Biochemist: The target is a cupin type-2 domain-containing protein from the fungus Verticillium longisporum, and the binder is a nanobody.

Target sequence: MPLRGPVSVTAYKKSTAEIVQIGPMTGYIYEDGSHTDTRVGCATLEIPPGVKGPPMHWHRFHDELFFIVKGTVRFSTPEGDTDLQAGELMVVPPRAVHTFSNPSETEGAEFYMTATPGYYIDYFRMLGKITADRAKLTTAETEHLMALFGTYPPEVESEP

Starting nanobody: QVQLQESGGGLVQAGGSLRLSCAASGNILSINSEGWYRQAPGKERELVASILWFGFTNYADSVKGRFTISRDNAKNTVYLQMNSLKPEDTAVYYCAAAVGRSFFAVDLELNDHIYWGQGTQVTVSS

Computed backbone of the complex, before any changes:
């Protein structure tokens, strides 16, 4: 139920944040939308040296903001690559094809990300579980799971 | 489209070593997983080793402990280090890459969008 009056603030600390391990990457979930009526979620992701990110993809419903906390993060789109350093920001609106990687073979990287709306944080949890369980999924199964979170490969030009 | 170019095959004596290389070009950012298959005369093509986009590896039981797959992301190249080679390792070795249609890592053998190299012959003499 929407509140009419003031609500409480919520503080998050990395020392007590929910940790999600996605392959070699470590995610820290702060706000999953539960305190923001699903309007926004946020997390950080640590990317070890040389780690190649996921395949290119796009999102139907949410924006992503990536603020670089440490090191260098490479963002790749059909238009090319953009390397961002600490203090720099990438905006990925719905339907923008993108991926990311750490181009350094020697230095770790980290970004802080927000997703609006925040439902997408549950996708990180699902990725963590699938990775931890070493689940063997077919292409069709993985595309189905991605679609539940509005996420599609670039070959899909229209949502079904 | 992804193009794959193998190199490093050849003739080697039993107990020897070879290192295969597979350089990828084209739409490489869509690659989800990569690996090596082999096909001996009169046999079916079999998976030898694979590496997922986030670095997890799998090996056929017949090569565990002897072969190592690795990836140099800066060069977009996957390597297969083959040690303690046996005559039964003789085959045409094919580099394979699966174009990932998903954020999830999908094993090569479960993927339905695989690109292949032309193959490189490895012959292990007794």
């Amino acid at each position: 139920m929407p509140l009419r009056g003031p609500v409480s603030v919520t503080a998050y600390k990395k020392s007590t944040a929910e940790i999600v391990q996605i392959g070699p990457m470590t995610g820290y979930i702060y706000e999953d939308g539960s305190h923001t009526d699903t309007r926004v979620g946020c997390a950080t992701l640590e990317i070890p040296p040389g780690v190649k990110g996921p395949p290119m993809h796009w999102h139907r419903f949410h924006d992503e903001l990536f603020f670089i906390v440490k090191g260098t993060v490479r963002f790749s789109t059909p238009e090319g690559d953009t390397d961002l350093q600490a203090g720099e920001l990438m905006v990925v609106p719905p339907r923008a094809v993108h991926t990311f990687s750490n181009p350094s073979e020697t230095e770790g990287a980290e970004f802080y990300m927000t997703a609006t709306p925040g439902y997408y944080i549950d996708y990180f949890r699902m990725l963590g579980k699938i990775t931890a369980d070493r689940a063997k999924l077919t292409t069709a199964e993985t595309e189905h799971l991605m679609a539940l979170f509005g996420t599609y490969p670039p070959e899909v030009e229209s949502e079904p | 489209q992804v193009q794959l170019q193998e190199s490093g095959g050849g003739l080697v004596q039993a107990g020897g070593s070879l290192r295969l290389s597979c350089a990828a070009s084209g739409n490489i950012l869509s690659i989800n997983s990569e690996g090596w298959y082999r096909q001996a005369p009169g046999k079916e093509r079999e998976l030898v080793a694979s590496i997922l986009w986030f670095g997890f590896t799998n090996y056929a039981d017949s090569v565990k402990g002897r072969f190592t797959i690795s990836r140099d992301n800066a060069k977009n190249t996957v390597y297969l280090q083959m040690n303690s080679l046996k005559p039964e390792d003789t085959a045409v070795y094919y580099c394979a890459a699966a174009v990932g249609r998903s954020f999830f890592a999908v094993d090569l053998e479960l993927n339905d969008h695989i690109y292949w190299g032309q193959g490189t012959q490895v012959t292990v003499s007794s």

Where is the site?

Structural biologist: It spans the target's loops around Gly23, Gly50 to His57 and Pro153, plus a largely helical stretch from Tyr123 to Met146. Numbering is sequential along each chain, with no antibody scheme. All the structures and binding effects here come from prediction, not laboratory measurement.

Biochemist: Each mutant is built on the best design so far, the baseline. Take lysine in place of the binder's Leu110, which rests against the target's Lys136 from the third binding loop, CDR3. Can this mutant out-bind the starting design?

Structural biologist: Yes, by a wide predicted margin, and it becomes the baseline. Lys110 only grazes the target's Thr139, while the binder's Ser102 switches its hydrogen bond from the target's Thr142 to Thr139. The benefit may come from the loop resettling.

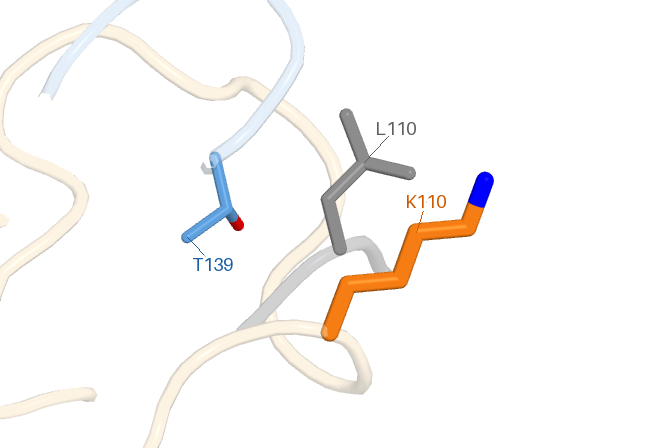
Lysine in place of Leu110 near the target's Thr139, with the old binder overlaid on the new pose, the old side chain gray, the new one orange and target residues blue. Dashes in these pictures mark polar contacts in a single prediction; the discussion ignores those that don't recur across predictions.

Biochemist: The binder's Leu29, in CDR1, lies against the target's Met56, and their backbones share a hydrogen bond. With tyrosine in its place, does the binder attach better?

Structural biologist: No, it is predicted to attach less well. Tyrosine keeps both interactions, reaches the target's Ser76 and Thr99, and hydrogen-bonds to its Asp81. Those added contacts don't explain the decline.

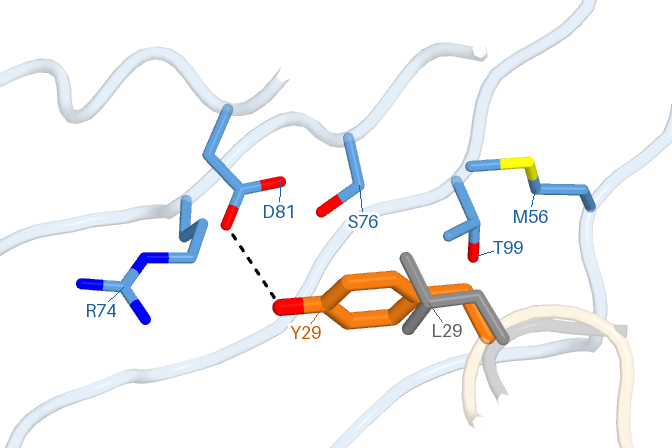
Tyrosine in place of Leu29, with the target's Met56, Ser76, Asp81 and Thr99.

Biochemist: Now aspartate in place of that same Leu29, with serine in place of CDR2's Asn58, which skims the target's Lys136. Better or worse?

Structural biologist: Much worse, in the prediction. Ser58 still skims Lys136, but Asp29 loses the backbone bond and snug contact with Met56. The binder's Thr57 also loses its backbone hydrogen bond to the target's Arg134. A charge probably suits methionine poorly, though either edit could be responsible.

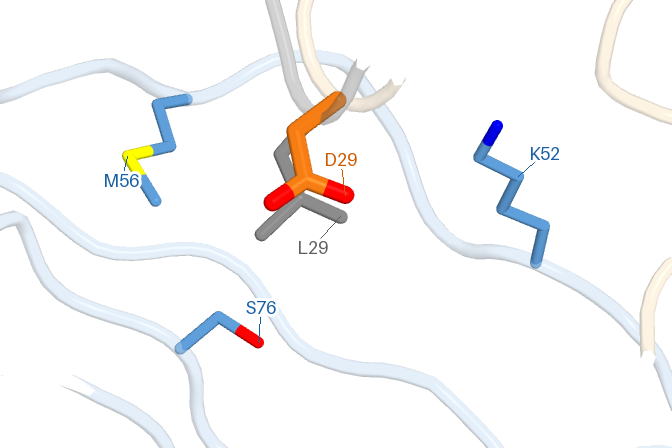
Aspartate in place of Leu29, with the target's Lys52, Met56 and Ser76.

Biochemist: Consider isoleucine in place of CDR2's Phe54, which contacts the target's Thr131, plus leucine in place of CDR3's Gly100, which brushes the target's Pro153 and Glu155. True or false: mutant and baseline bind about equally.

Structural biologist: False; predicted binding is far worse, and no reliable arrangement of the complex emerges. The loop may need glycine's flexibility, but the two edits can't be separated.

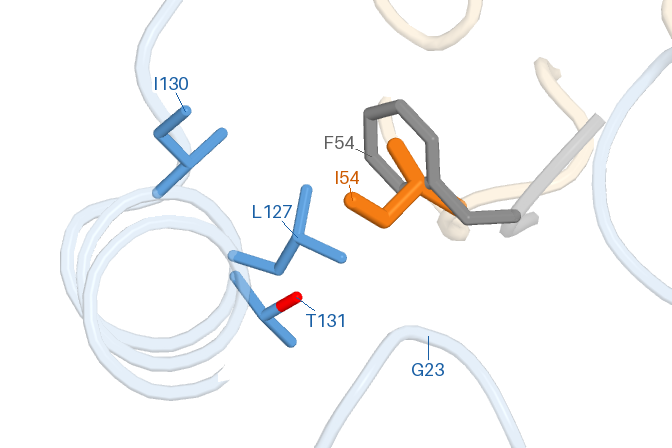
Isoleucine in place of Phe54, with the target's Gly23, Leu127, Ile130 and Thr131.

Biochemist: CDR3's Ala105 sits against the target's Thr138. Is the mutant with tryptophan in its place predicted to be the better binder?

Structural biologist: No, it is predicted to be far worse, with no trustworthy placement on the target. There may be too little room for so large a ring.

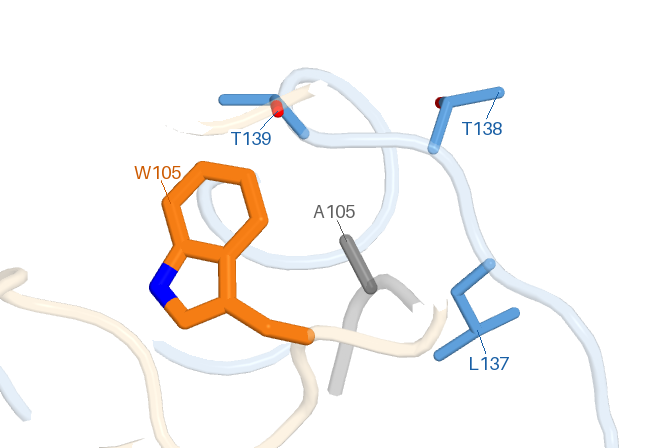
Tryptophan in place of Ala105, overlaid on the baseline's pose, with the target's Leu137, Thr138 and Thr139.

Biochemist: CDR3's Arg101 lies along the target's Glu143, Pro153 and Val156. Can serine in its place out-bind the baseline?

Structural biologist: Yes, the prediction says so, and the edit is carried forward. Ser101 touches Glu143 and hydrogen-bonds to it. Perhaps arginine's charged tip is awkward beside nonpolar proline and valine, despite the nearby glutamate.

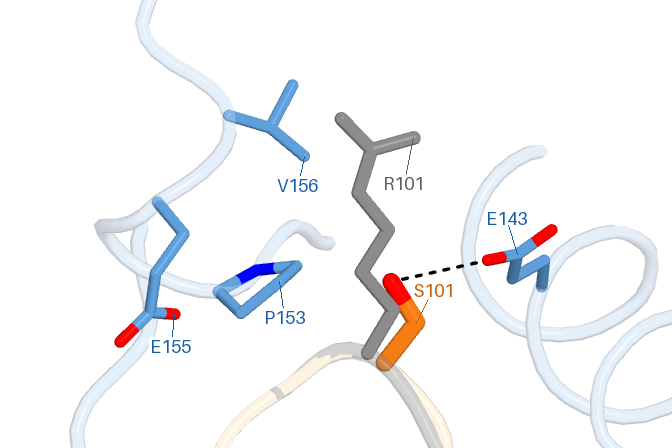
Serine in place of Arg101, with the target's Glu143, Pro153, Glu155 and Val156.

Biochemist: Take tyrosine in place of CDR3's Val99, which grazes the target's Glu155, together with leucine in place of Gly100, still just reaching the target's Pro153 and Glu155. Does the binder attach better?

Structural biologist: No, it is expected to attach far less well, and its position is uncertain. Both mutants with Leu100 fare this way, which casts suspicion on that edit without isolating it.

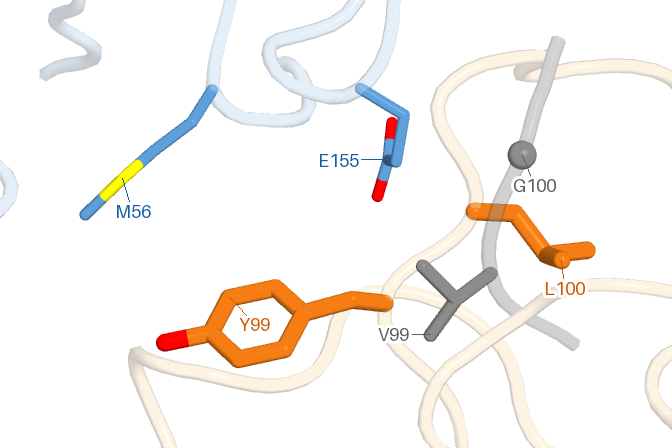
Tyrosine in place of Val99 and leucine in place of Gly100, with the target's Met56 and Glu155.

Biochemist: CDR3's Phe103 nestles among the target's Pro55, His57, Met146 and Pro153, and its Val106 meets the target's Lys136. Better or worse with tryptophan in place of Phe103 and threonine in place of Val106?

Structural biologist: Better, as modelled, so both enter the baseline. Trp103 trades Pro153 for the target's Pro54 and keeps the rest, while Thr106 stays against Lys136. A broader ring may suit the prolines, and a hydroxyl the lysine's polar surroundings, but neither edit can claim the credit alone.

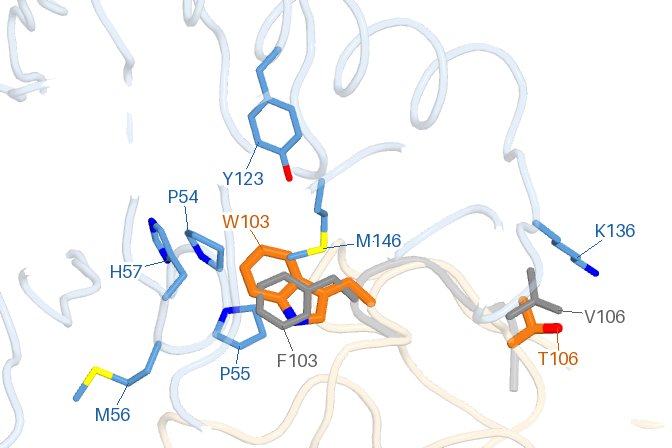
Tryptophan in place of Phe103 and threonine in place of Val106, with the target's Pro54, Pro55, His57, Lys136 and Met146.

Biochemist: In CDR2, Phe54 now touches the target's Gly23 and Ile130, and Phe56 the target's Thr131 and Arg134. True or false: with leucine in place of each, binding is about equal.

Structural biologist: True, by prediction, so the baseline stands. Leu54 meets the target's Ile22 and Gly23, Leu56 keeps both partners, and the binder's Trp53 gains the target's Leu127. These positions apparently can do without aromatic rings.

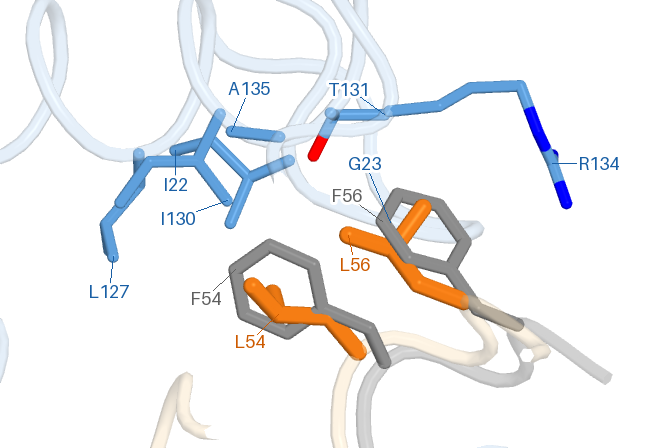
Leucine in place of both Phe54 and Phe56, with the target's Ile22, Gly23, Ile130, Thr131 and Arg134.

Biochemist: CDR3's Glu109 has no lasting contact with the target. Is proline in its place predicted to make the better binder?

Structural biologist: No, a worse one. Pro109 brushes the target's Thr139, and the binder's Ser102 loses its hydrogen bond there, although Trp103 and Ala105 on the same loop gain contacts. Proline's rigid backbone may reshape the loop unhelpfully.

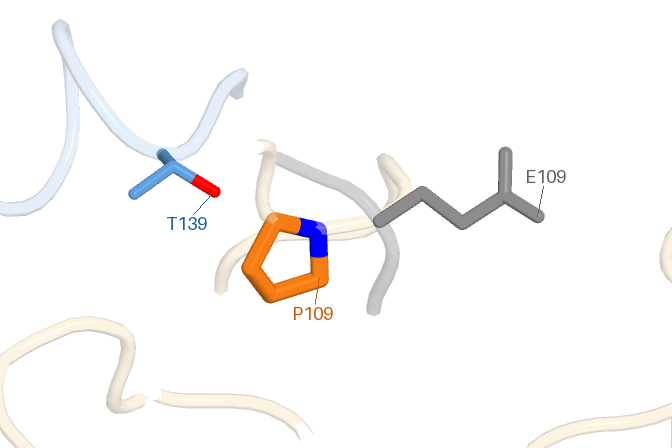
Proline in place of Glu109 near the target's Thr139, with the old binder overlaid on the new pose.

Biochemist: Now tryptophan in place of the binder's Asn58, which skims the target's Lys136, and leucine in place of CDR3's Phe104. That ring sits among the target's Leu127, Ile130, Leu137 and Thr142, with a backbone hydrogen bond to Leu137. Can this out-bind the baseline?

Structural biologist: No, it falls far short in the prediction, with no dependable binding position. Leucine might underfill that greasy pocket, or tryptophan might crowd its neighbors.

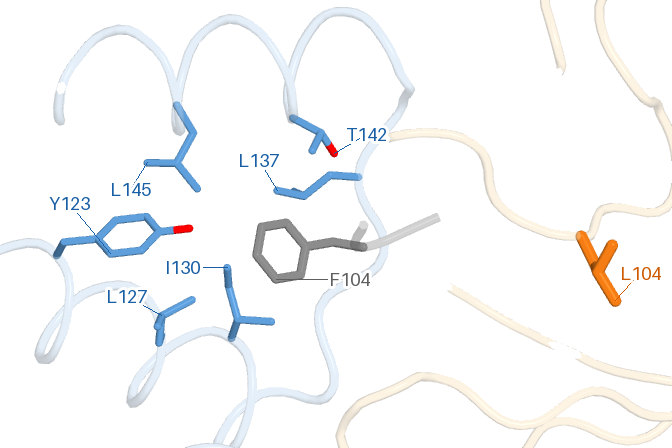
Leucine in place of Phe104, overlaid on the baseline's pose, with the target's Leu127, Ile130, Leu137 and Thr142.

Biochemist: CDR3's Asp107 has no steady target partner in the baseline. With glutamate in its place, does the binder attach better?

Structural biologist: No, predicted binding is about as before, and the aspartate stays. Glutamate finds no partner either, so lengthening the acid probably changes little.

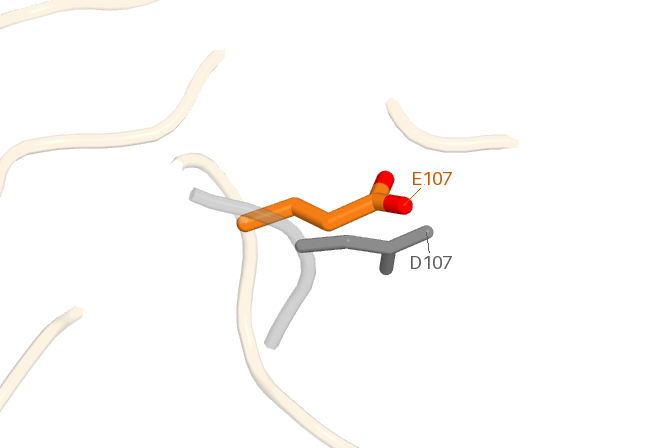
Glutamate in place of Asp107, with no target residue close enough to be drawn.

Biochemist: Take isoleucine in place of the binder's Leu29, which still has its contact and backbone bond with the target's Met56. Better or worse?

Structural biologist: Far worse, as computed. Ile29 touches the target's Met56 and Thr99, but the backbone bond is gone, as is the one from the binder's Thr57 to the target's Arg134. Branching next to the backbone may shift the fit. Given tyrosine's result too, shape seems to matter beyond hydrophobicity.

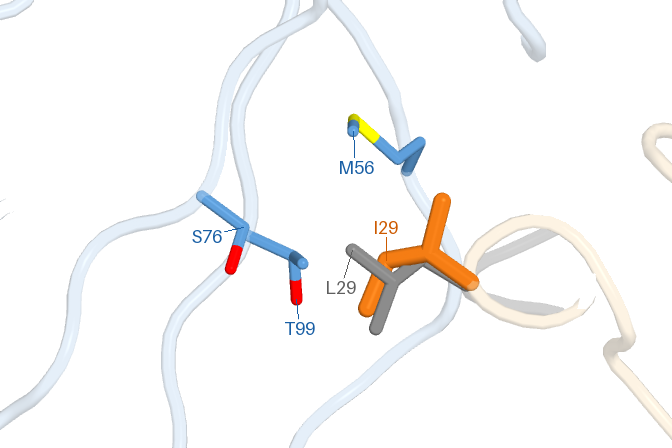
Isoleucine in place of Leu29, with the target's Met56, Ser76 and Thr99.

Biochemist: The binder's Ser101 hydrogen-bonds to the target's Glu143 and touches its Pro153. True or false: methionine in its place binds about equally.

Structural biologist: True, the two are predicted to be level, so serine stays. Methionine gives up the hydrogen bond but adds the target's Tyr152 and Val156, which may compensate. Since a long side chain fits, arginine's drawback is more plausibly its charged end than its length.

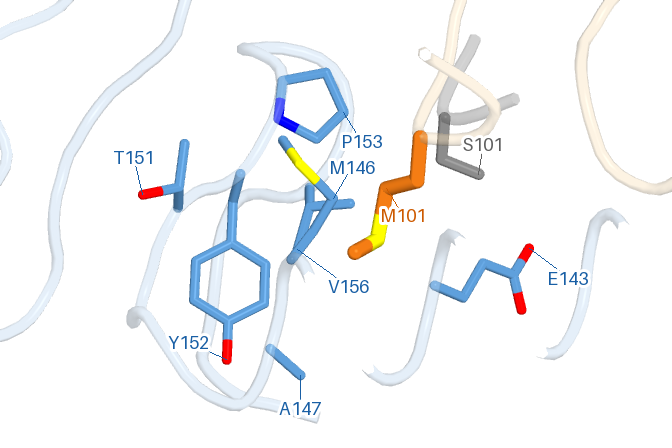
Methionine in place of Ser101, with the target's Glu143, Tyr152, Pro153 and Val156.

Biochemist: CDR1's Ser30 lightly touches the target's Pro55, Met56 and Pro154. Is asparagine in its place predicted to make the better binder?

Structural biologist: No, a comparable one, and the baseline is unchanged. Asn30 rests more firmly against Met56, but this spot seems to accept either small polar residue.

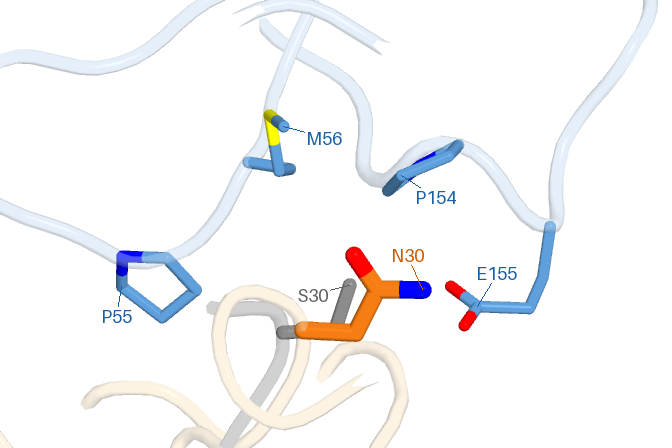
Asparagine in place of Ser30, with the target's Pro55, Met56, Pro154 and Glu155.

Biochemist: CDR1's Ile31 grazes the target's Pro55. Can tyrosine in its place out-bind the baseline?

Structural biologist: No, it is predicted to fall far short. Tyr31 only brushes the target's Lys52, and the binder's Leu29, Thr57 and Ser102 lose their hydrogen bonds to the target's Met56, Arg134 and Thr139. The bulky ring probably unsettles the wider interface.

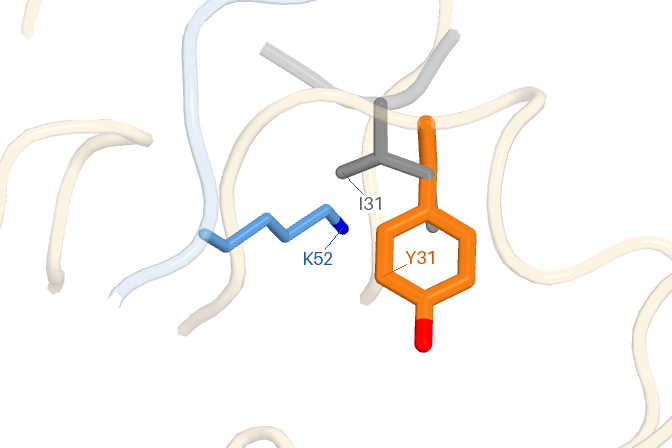
Tyrosine in place of Ile31, with the target's Lys52.

Biochemist: Which design comes out best overall?

Structural biologist: The one with serine in place of Arg101, tryptophan in place of Phe103, threonine in place of Val106 and lysine in place of Leu110. It is predicted to bind far better than the start, and its interface is modelled with confidence.

Final nanobody: QVQLQESGGGLVQAGGSLRLSCAASGNILSINSEGWYRQAPGKERELVASILWFGFTNYADSVKGRFTISRDNAKNTVYLQMNSLKPEDTAVYYCAAAVGSSWFATDLEKNDHIYWGQGTQVTVSS

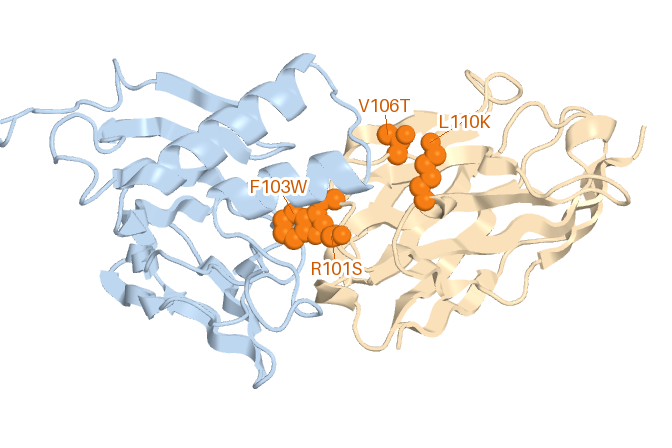
The whole final complex, with the target pale blue, the binder pale orange and side chains that differ from the start as orange spheres.

Biochemist: So what does this target want from a binder?

Structural biologist: The predictions favor large aromatic side chains at the core: the binder's Trp103 against the target's Pro54, Pro55, His57 and Met146, Phe104 among its Leu127, Ile130, Leu137 and Thr142, and Trp53 along its Gly53 to Pro55. They favor leucine at binder position 29, against the target's Met56, while phenylalanine or leucine serves at binder positions 54 and 56.

Around that core, the binder does best with uncharged serine or methionine at 101 facing the target's Glu143, lysine rather than leucine at 110, and threonine at 106, supported only alongside Trp103. Hydrogen bonds from its Leu29, Thr57 and Ser102 to the target's Met56, Arg134 and Thr139 look worth preserving.

The predictions argue against giving the binder tyrosine or isoleucine at 29, bulky rings at 31 or 105, or proline at 109. Aspartate at 29, leucine at 100 or 104, and their partner edits remain suspect, though each appears only in a pair.